# Designing a minibinder for a Natronorubrum endonuclease domain

The target is a PD(D/E)XK endonuclease domain-containing protein from Natronorubrum: MLDRTTCYENLEEPQKRGHATEAIIQSAFVLRDVPVLVPTYGTDAYDLVVEVGGQFHRLECKTAYRSGAGTVAFETVSNHHRRDDYGGCGYNGRAAYFAVYDPVNDNRYLIPVSEGTGERMELRFRETAADGTPTIDRAEEYLLDDRLEDLRRS

The starting design is a 66-residue minibinder: SEWELIARAIEFLAELDPDGPRFRGRVVWLRDDGSLVQTEVEAEPDPDTGGPRIISMRVLVYPRAR

The site centers on a target strand running from Val36 to Pro39, flanked by Val30 on a helix and by Val49, Glu51, Phe56 and Arg58 on other strands. The binder's first strand pairs with the target's backbone at Val36, Val38 and Thr40, while its first helix lies across Leu37 and Phe56.

All structures and binding effects described here are computed, not measured. Each mutant is made from, and compared with, the best design so far, called the template.

## The paired strand and the helix beside it

In L5Q/R24L/R26Y, the binder gives up Leu5, which touches target Pro35 and Glu51, and Arg24 and Arg26, which pair with target Thr40 and Val38. Predicted binding is much weaker, and no reliable complex emerges. Making a nonpolar contact polar may hurt, but any of the replacements could be responsible.

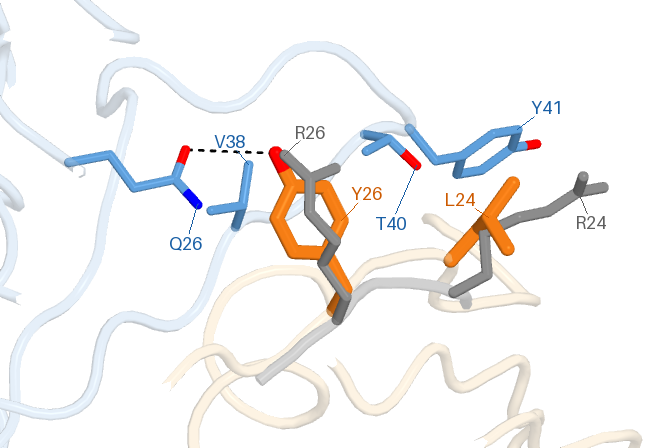
R26Y and R24L near target Gln26, Val38, Thr40 and Tyr41, with old side chains gray, new ones orange and target residues blue. The close-ups each come from a single predicted structure, whose polar contacts are dashed; the text goes by what most predictions agree on, which may be fewer bonds.

L16Q/V28F changes binder Leu16, which rests on target Tyr46 and Arg58, and Val28, which touches target Val30 and pairs with Val36. This mutant outperforms the template in silico and takes its place. Gln16 hydrogen-bonds to target Arg58, while Phe28 keeps the backbone pairing and leans on target Val38. An amide is a natural partner for arginine, though either replacement could supply the gain.

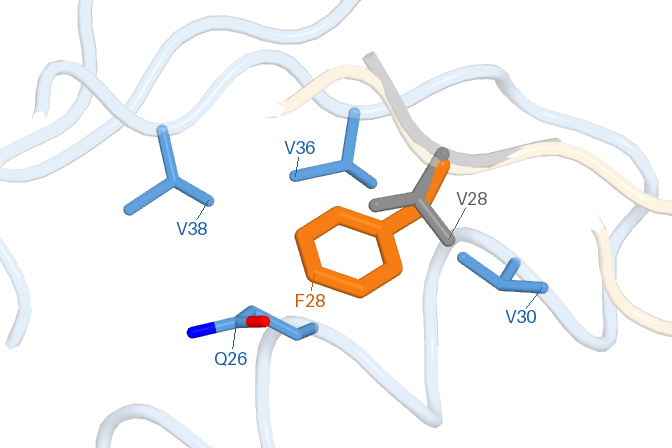
V28F beside target Gln26, Val30, Val36 and Val38.

A9E alters a binder alanine that sits against target Leu37 and Phe56. The mutant is a far poorer predicted binder, with no dependable placement. Glutamate probably brings too much bulk and an unpaired charge into a tight, nonpolar spot.

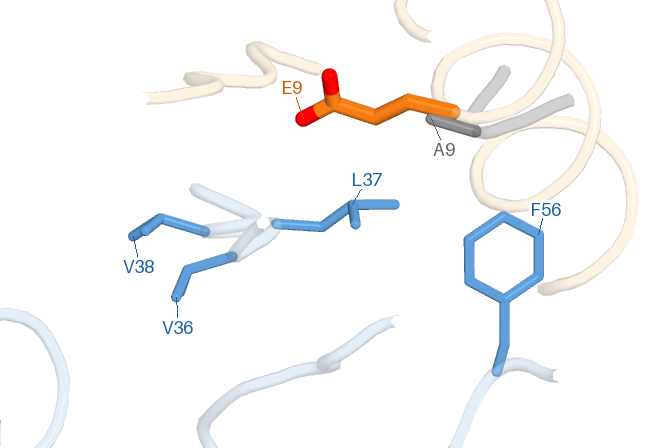
A9E with target Val36, Leu37, Val38 and Phe56.

A9S/V27I/F28T changes the same alanine, along with binder Val27, which touches target Leu37, and Phe28, which lies on target Val38. It is predicted to bind much worse, and its position is uncertain. Even serine's small hydroxyl may be costly to bury, although the strand replacements cannot be excluded here.

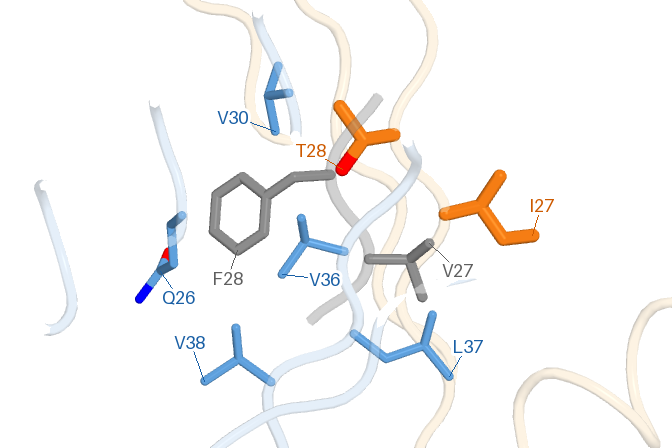
F28T and V27I, laid onto the template's pose, near target Gln26, Val30, Val36, Leu37 and Val38.

R8Y/F12W replaces binder Arg8, which forms a salt bridge with target Glu51 and touches Phe56, and binder Phe12, which contacts target Val49, Phe56 and Arg58. The mutant underperforms badly in silico and finds no convincing pose. Tyrosine cannot make the salt bridge, and tryptophan may be too large; either could explain the result.

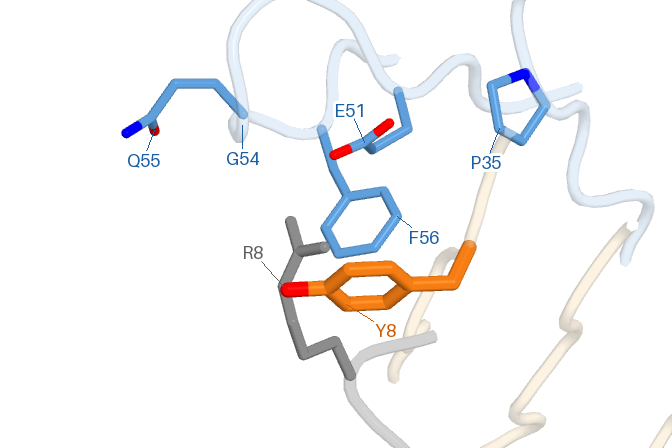
R8Y, laid onto the template's pose, with target Pro35, Glu51, Gly54, Gln55 and Phe56.

L13F/R24K involves binder Leu13, against target Leu37, and Arg24, paired with target Thr40. Predicted binding is essentially unchanged, so the template stays. Phe13 also reaches target Pro39, and Lys24 keeps the pairing with added hydrogen bonding to Thr40. Both replacements preserve the original chemical character, which may be why they are tolerated together.

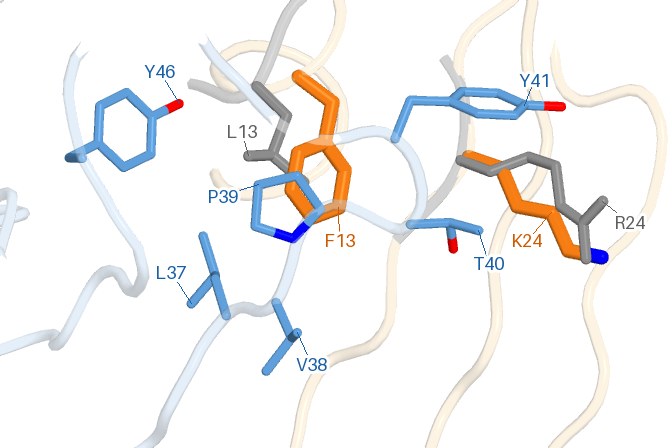
R24K and L13F near target Leu37, Pro39, Thr40 and Tyr41.

F23W/V27I/F28T changes binder Phe23, which has no consistent target contact, Val27, on target Leu37, and Phe28, on target Val38. The result is a better predicted binder and becomes the template. Trp23 makes no lasting contact either, Ile27 stays on Leu37, and Thr28 touches target Val30 while still pairing with Val36. Binder Arg26 loses its packing against Val38.

Isoleucine and threonine are beta-branched and suit strands, but no single replacement can be credited. Since V27I/F28T is acceptable here, A9S becomes the likely cause of the earlier loss.

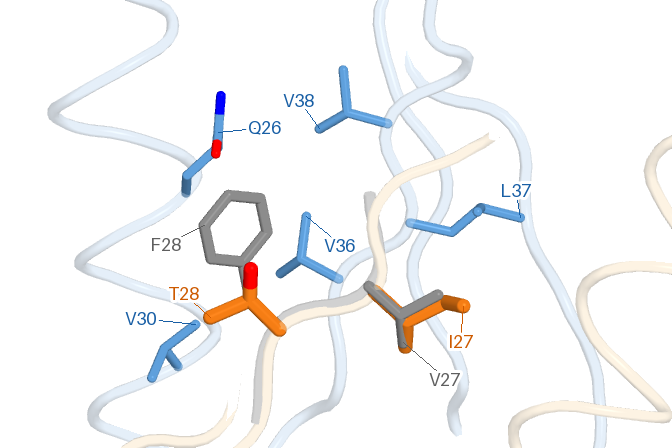
F28T and V27I among target Gln26, Val30, Val36, Leu37 and Val38.

F12E/R22Y/R24N removes binder Phe12 from target Val49, Phe56 and Arg58, and also changes Arg22, which grazes target Tyr41, and Arg24, paired with target Thr40. Predicted binding is far weaker, without a trustworthy pose. Glutamate could in principle pair with Arg58, but it cannot cover nonpolar surface as a ring does. The other replacements may contribute too.

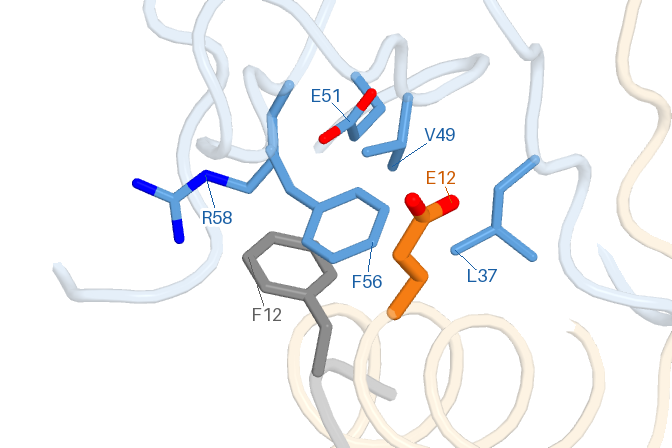
F12E, laid onto the template's pose, with target Leu37, Val49, Glu51, Phe56 and Arg58.

F12M/I27Q again changes binder Phe12, now with Ile27, which contacts target Leu37. This mutant is predicted to bind far worse and has no well-defined placement. Methionine lacks the flat ring, and glutamine puts a polar group beside a leucine, so both are plausible causes.

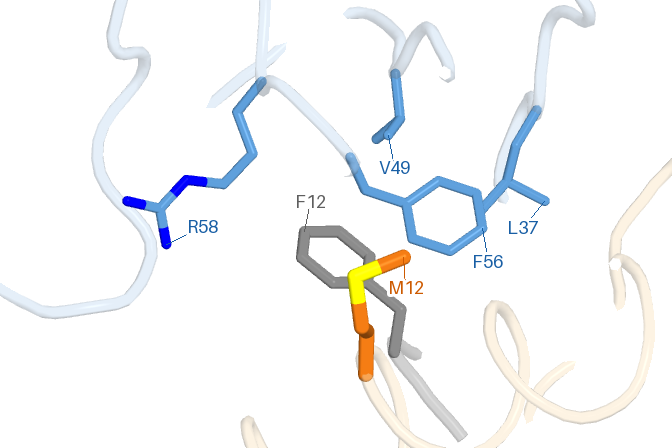
F12M, laid onto the template's pose, near target Leu37, Val49, Phe56 and Arg58.

## The connecting loop and its neighbors

G20A adds a methyl group at a binder loop position with no regular target contact. Predicted binding is stronger, and the replacement is carried forward. Ala20 itself stays off the target, but binder Pro21 and Arg22 now settle against target Tyr41. Alanine allows fewer backbone conformations than glycine, so it may hold the loop in a useful shape.

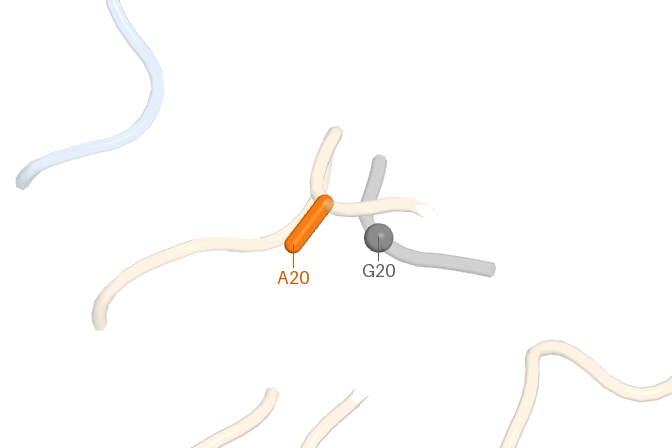
G20A, with no target residue close enough to be drawn.

A9E/P18A/R26K changes binder Ala9, against target Leu37 and Phe56, Pro18, which brushes target Gly90, and Arg26, paired with target Val38. The mutant greatly underperforms in silico, yielding no credible complex. A9E alone was already very damaging, so little can be learned about its companions.

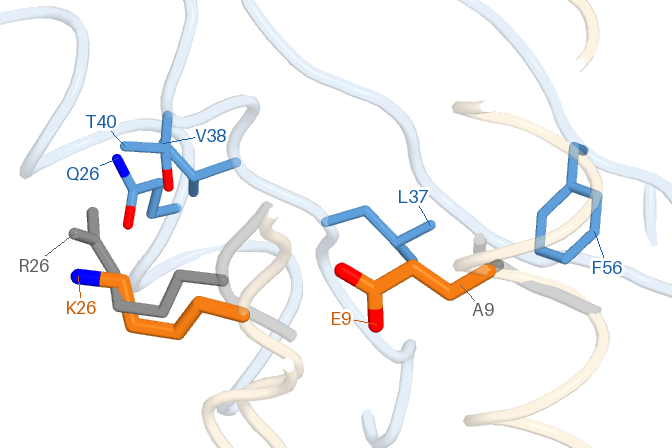
R26K and A9E near target Gln26, Leu37, Val38, Thr40 and Phe56.

E15L replaces a binder helix glutamate that only skims target Asn92. The mutant is predicted to bind about as well as the template, which is retained. Leu15 makes no persistent contact, suggesting that this position offers little surface for a nonpolar side chain.

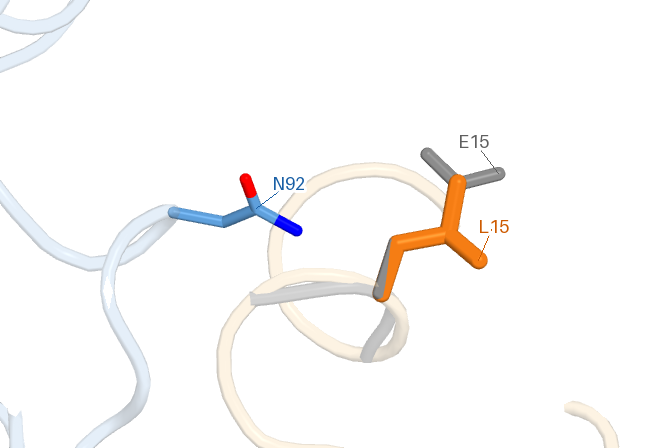
E15L near target Asn92.

## The packing around target Leu37 and the interface rim

I27L shifts the branch point of a binder side chain that touches target Leu37. Predicted binding is about the same, and isoleucine stays. Leu27 keeps the contact, so nonpolar character seems to matter more here than exact shape.

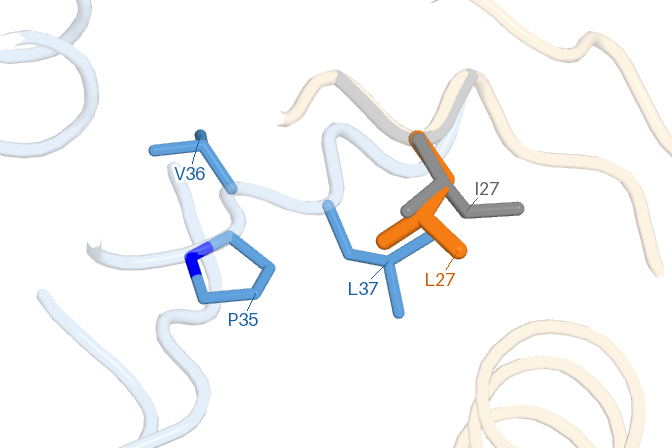
I27L beside target Pro35, Val36 and Leu37.

L13V/D19N changes binder Leu13, which by now touches both Leu37 and Pro39 on the target, and Asp19, in slight contact with target Gly90. The mutant is a poorer predicted binder. Val13 reaches only Leu37, Asn19 has no stable contact, and binder Arg22 comes off target Tyr41. A shorter side chain at 13 or a disturbed loop could each account for the loss.

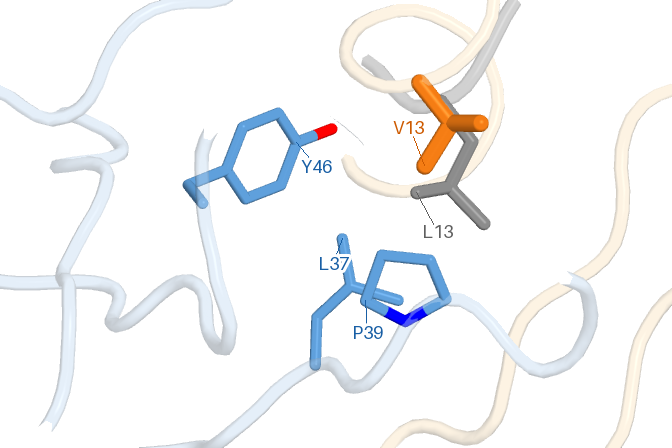
L13V with target Leu37, Pro39 and Tyr46.

L5V/Q16M alters binder Leu5, now against target Pro35, Glu51 and Phe56, and Gln16, which hydrogen-bonds to target Arg58 and, through its backbone, to Asn92. It is predicted to bind much worse. Val5 only grazes Phe56, and Met16 lies on Arg58 without either hydrogen bond. Both ends of the helix lose interactions, and their shares of the cost cannot be separated.

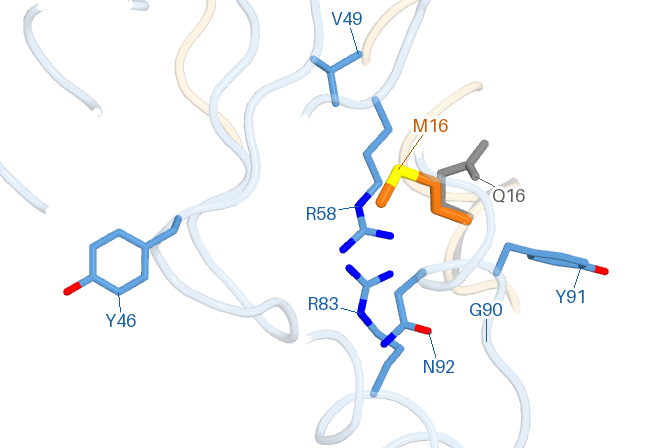
Q16M near target Tyr46, Arg58, Tyr91 and Asn92.

I54L changes a residue on the binder's third strand that has no sustained target contact. In silico it performs about like the template and is not kept. Leu54 also stays clear of the target, while binder Ile27 loses its contact with target Leu37 at no evident cost.

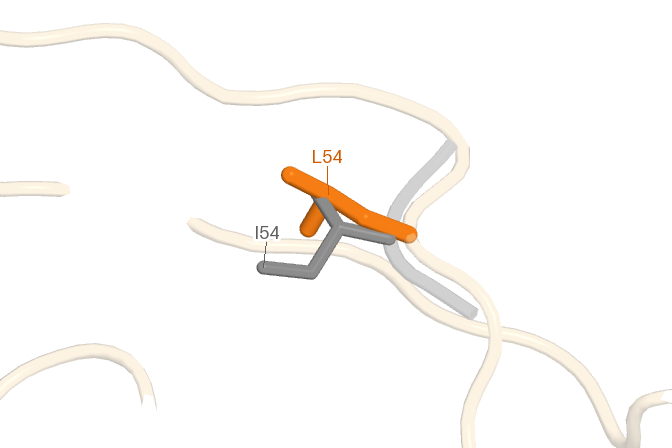
I54L, with no target residue near enough to be shown.

T28D replaces the binder threonine that touches target Val30 and pairs with Val36. Predicted binding is much weaker. Asp28 keeps the backbone hydrogen bond but loses Val30; binder Leu5 also leaves target Phe56, and binder Arg26 gains a hydrogen bond to target Gln26. Valine, phenylalanine and threonine each offered nonpolar surface to a target valine. Aspartate offers a charge instead and is a poor strand former, which probably explains the drop.

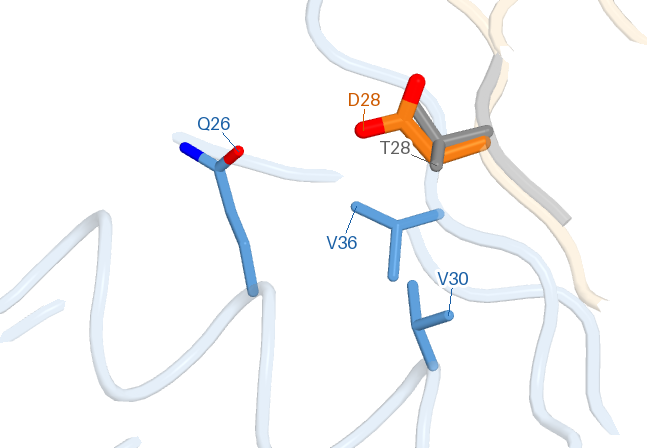
T28D beside target Gln26, Val30 and Val36.

P18K changes the binder loop proline that brushes target Gly90. The mutant is neither a better nor a poorer predicted binder, and the template stands. Lys18 forms no steady contact, consistent with a peripheral position.

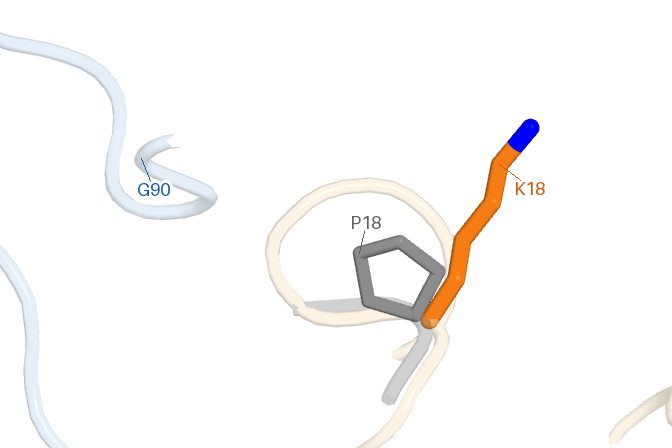
P18K near target Gly90.

## The complete interface

The best design overall is the template produced by G20A: SEWELIARAIEFLAEQDPDAPRWRGRITWLRDDGSLVQTEVEAEPDPDTGGPRIISMRVLVYPRAR

It carries L16Q/G20A/F23W/V27I/V28T relative to the starting design and is predicted to bind far better, with a confidently modelled interface.

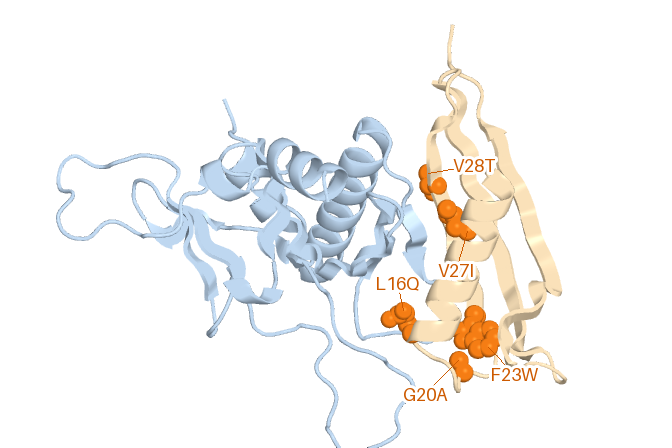
The final complex, with the target pale blue, the binder pale orange and side chains that differ from the start as orange spheres.

The predictions favor a binder strand whose residues 24, 26 and 28 pair with target Thr40, Val38 and Val36. Position 28 appears to need some nonpolar surface, as threonine provides, and position 27 accepts isoleucine or leucine. Binder Trp29 and Leu30 cover target Pro35 and Val30, though neither was varied.

On the binder helix, the predictions favor Leu5, a small nonpolar Ala9, Phe12, and leucine or phenylalanine at 13, covering the target surface around Leu37 and Phe56. At the margins, binder Arg8 pairs with target Glu51, and binder Gln16 hydrogen-bonds to target Arg58. Much of this rests on combined replacements, including the large losses in every mutant that changed Phe12.

In the binder loop, alanine is favored over glycine at 20, apparently helping Pro21 and Arg22 meet target Tyr41. The replacements tried at binder positions 15, 18 and 54 make little predicted difference. The clearest things to avoid are acidic side chains at 9 and 28, and, less certainly, serine at 9 or shorter side chains at 5 and 13.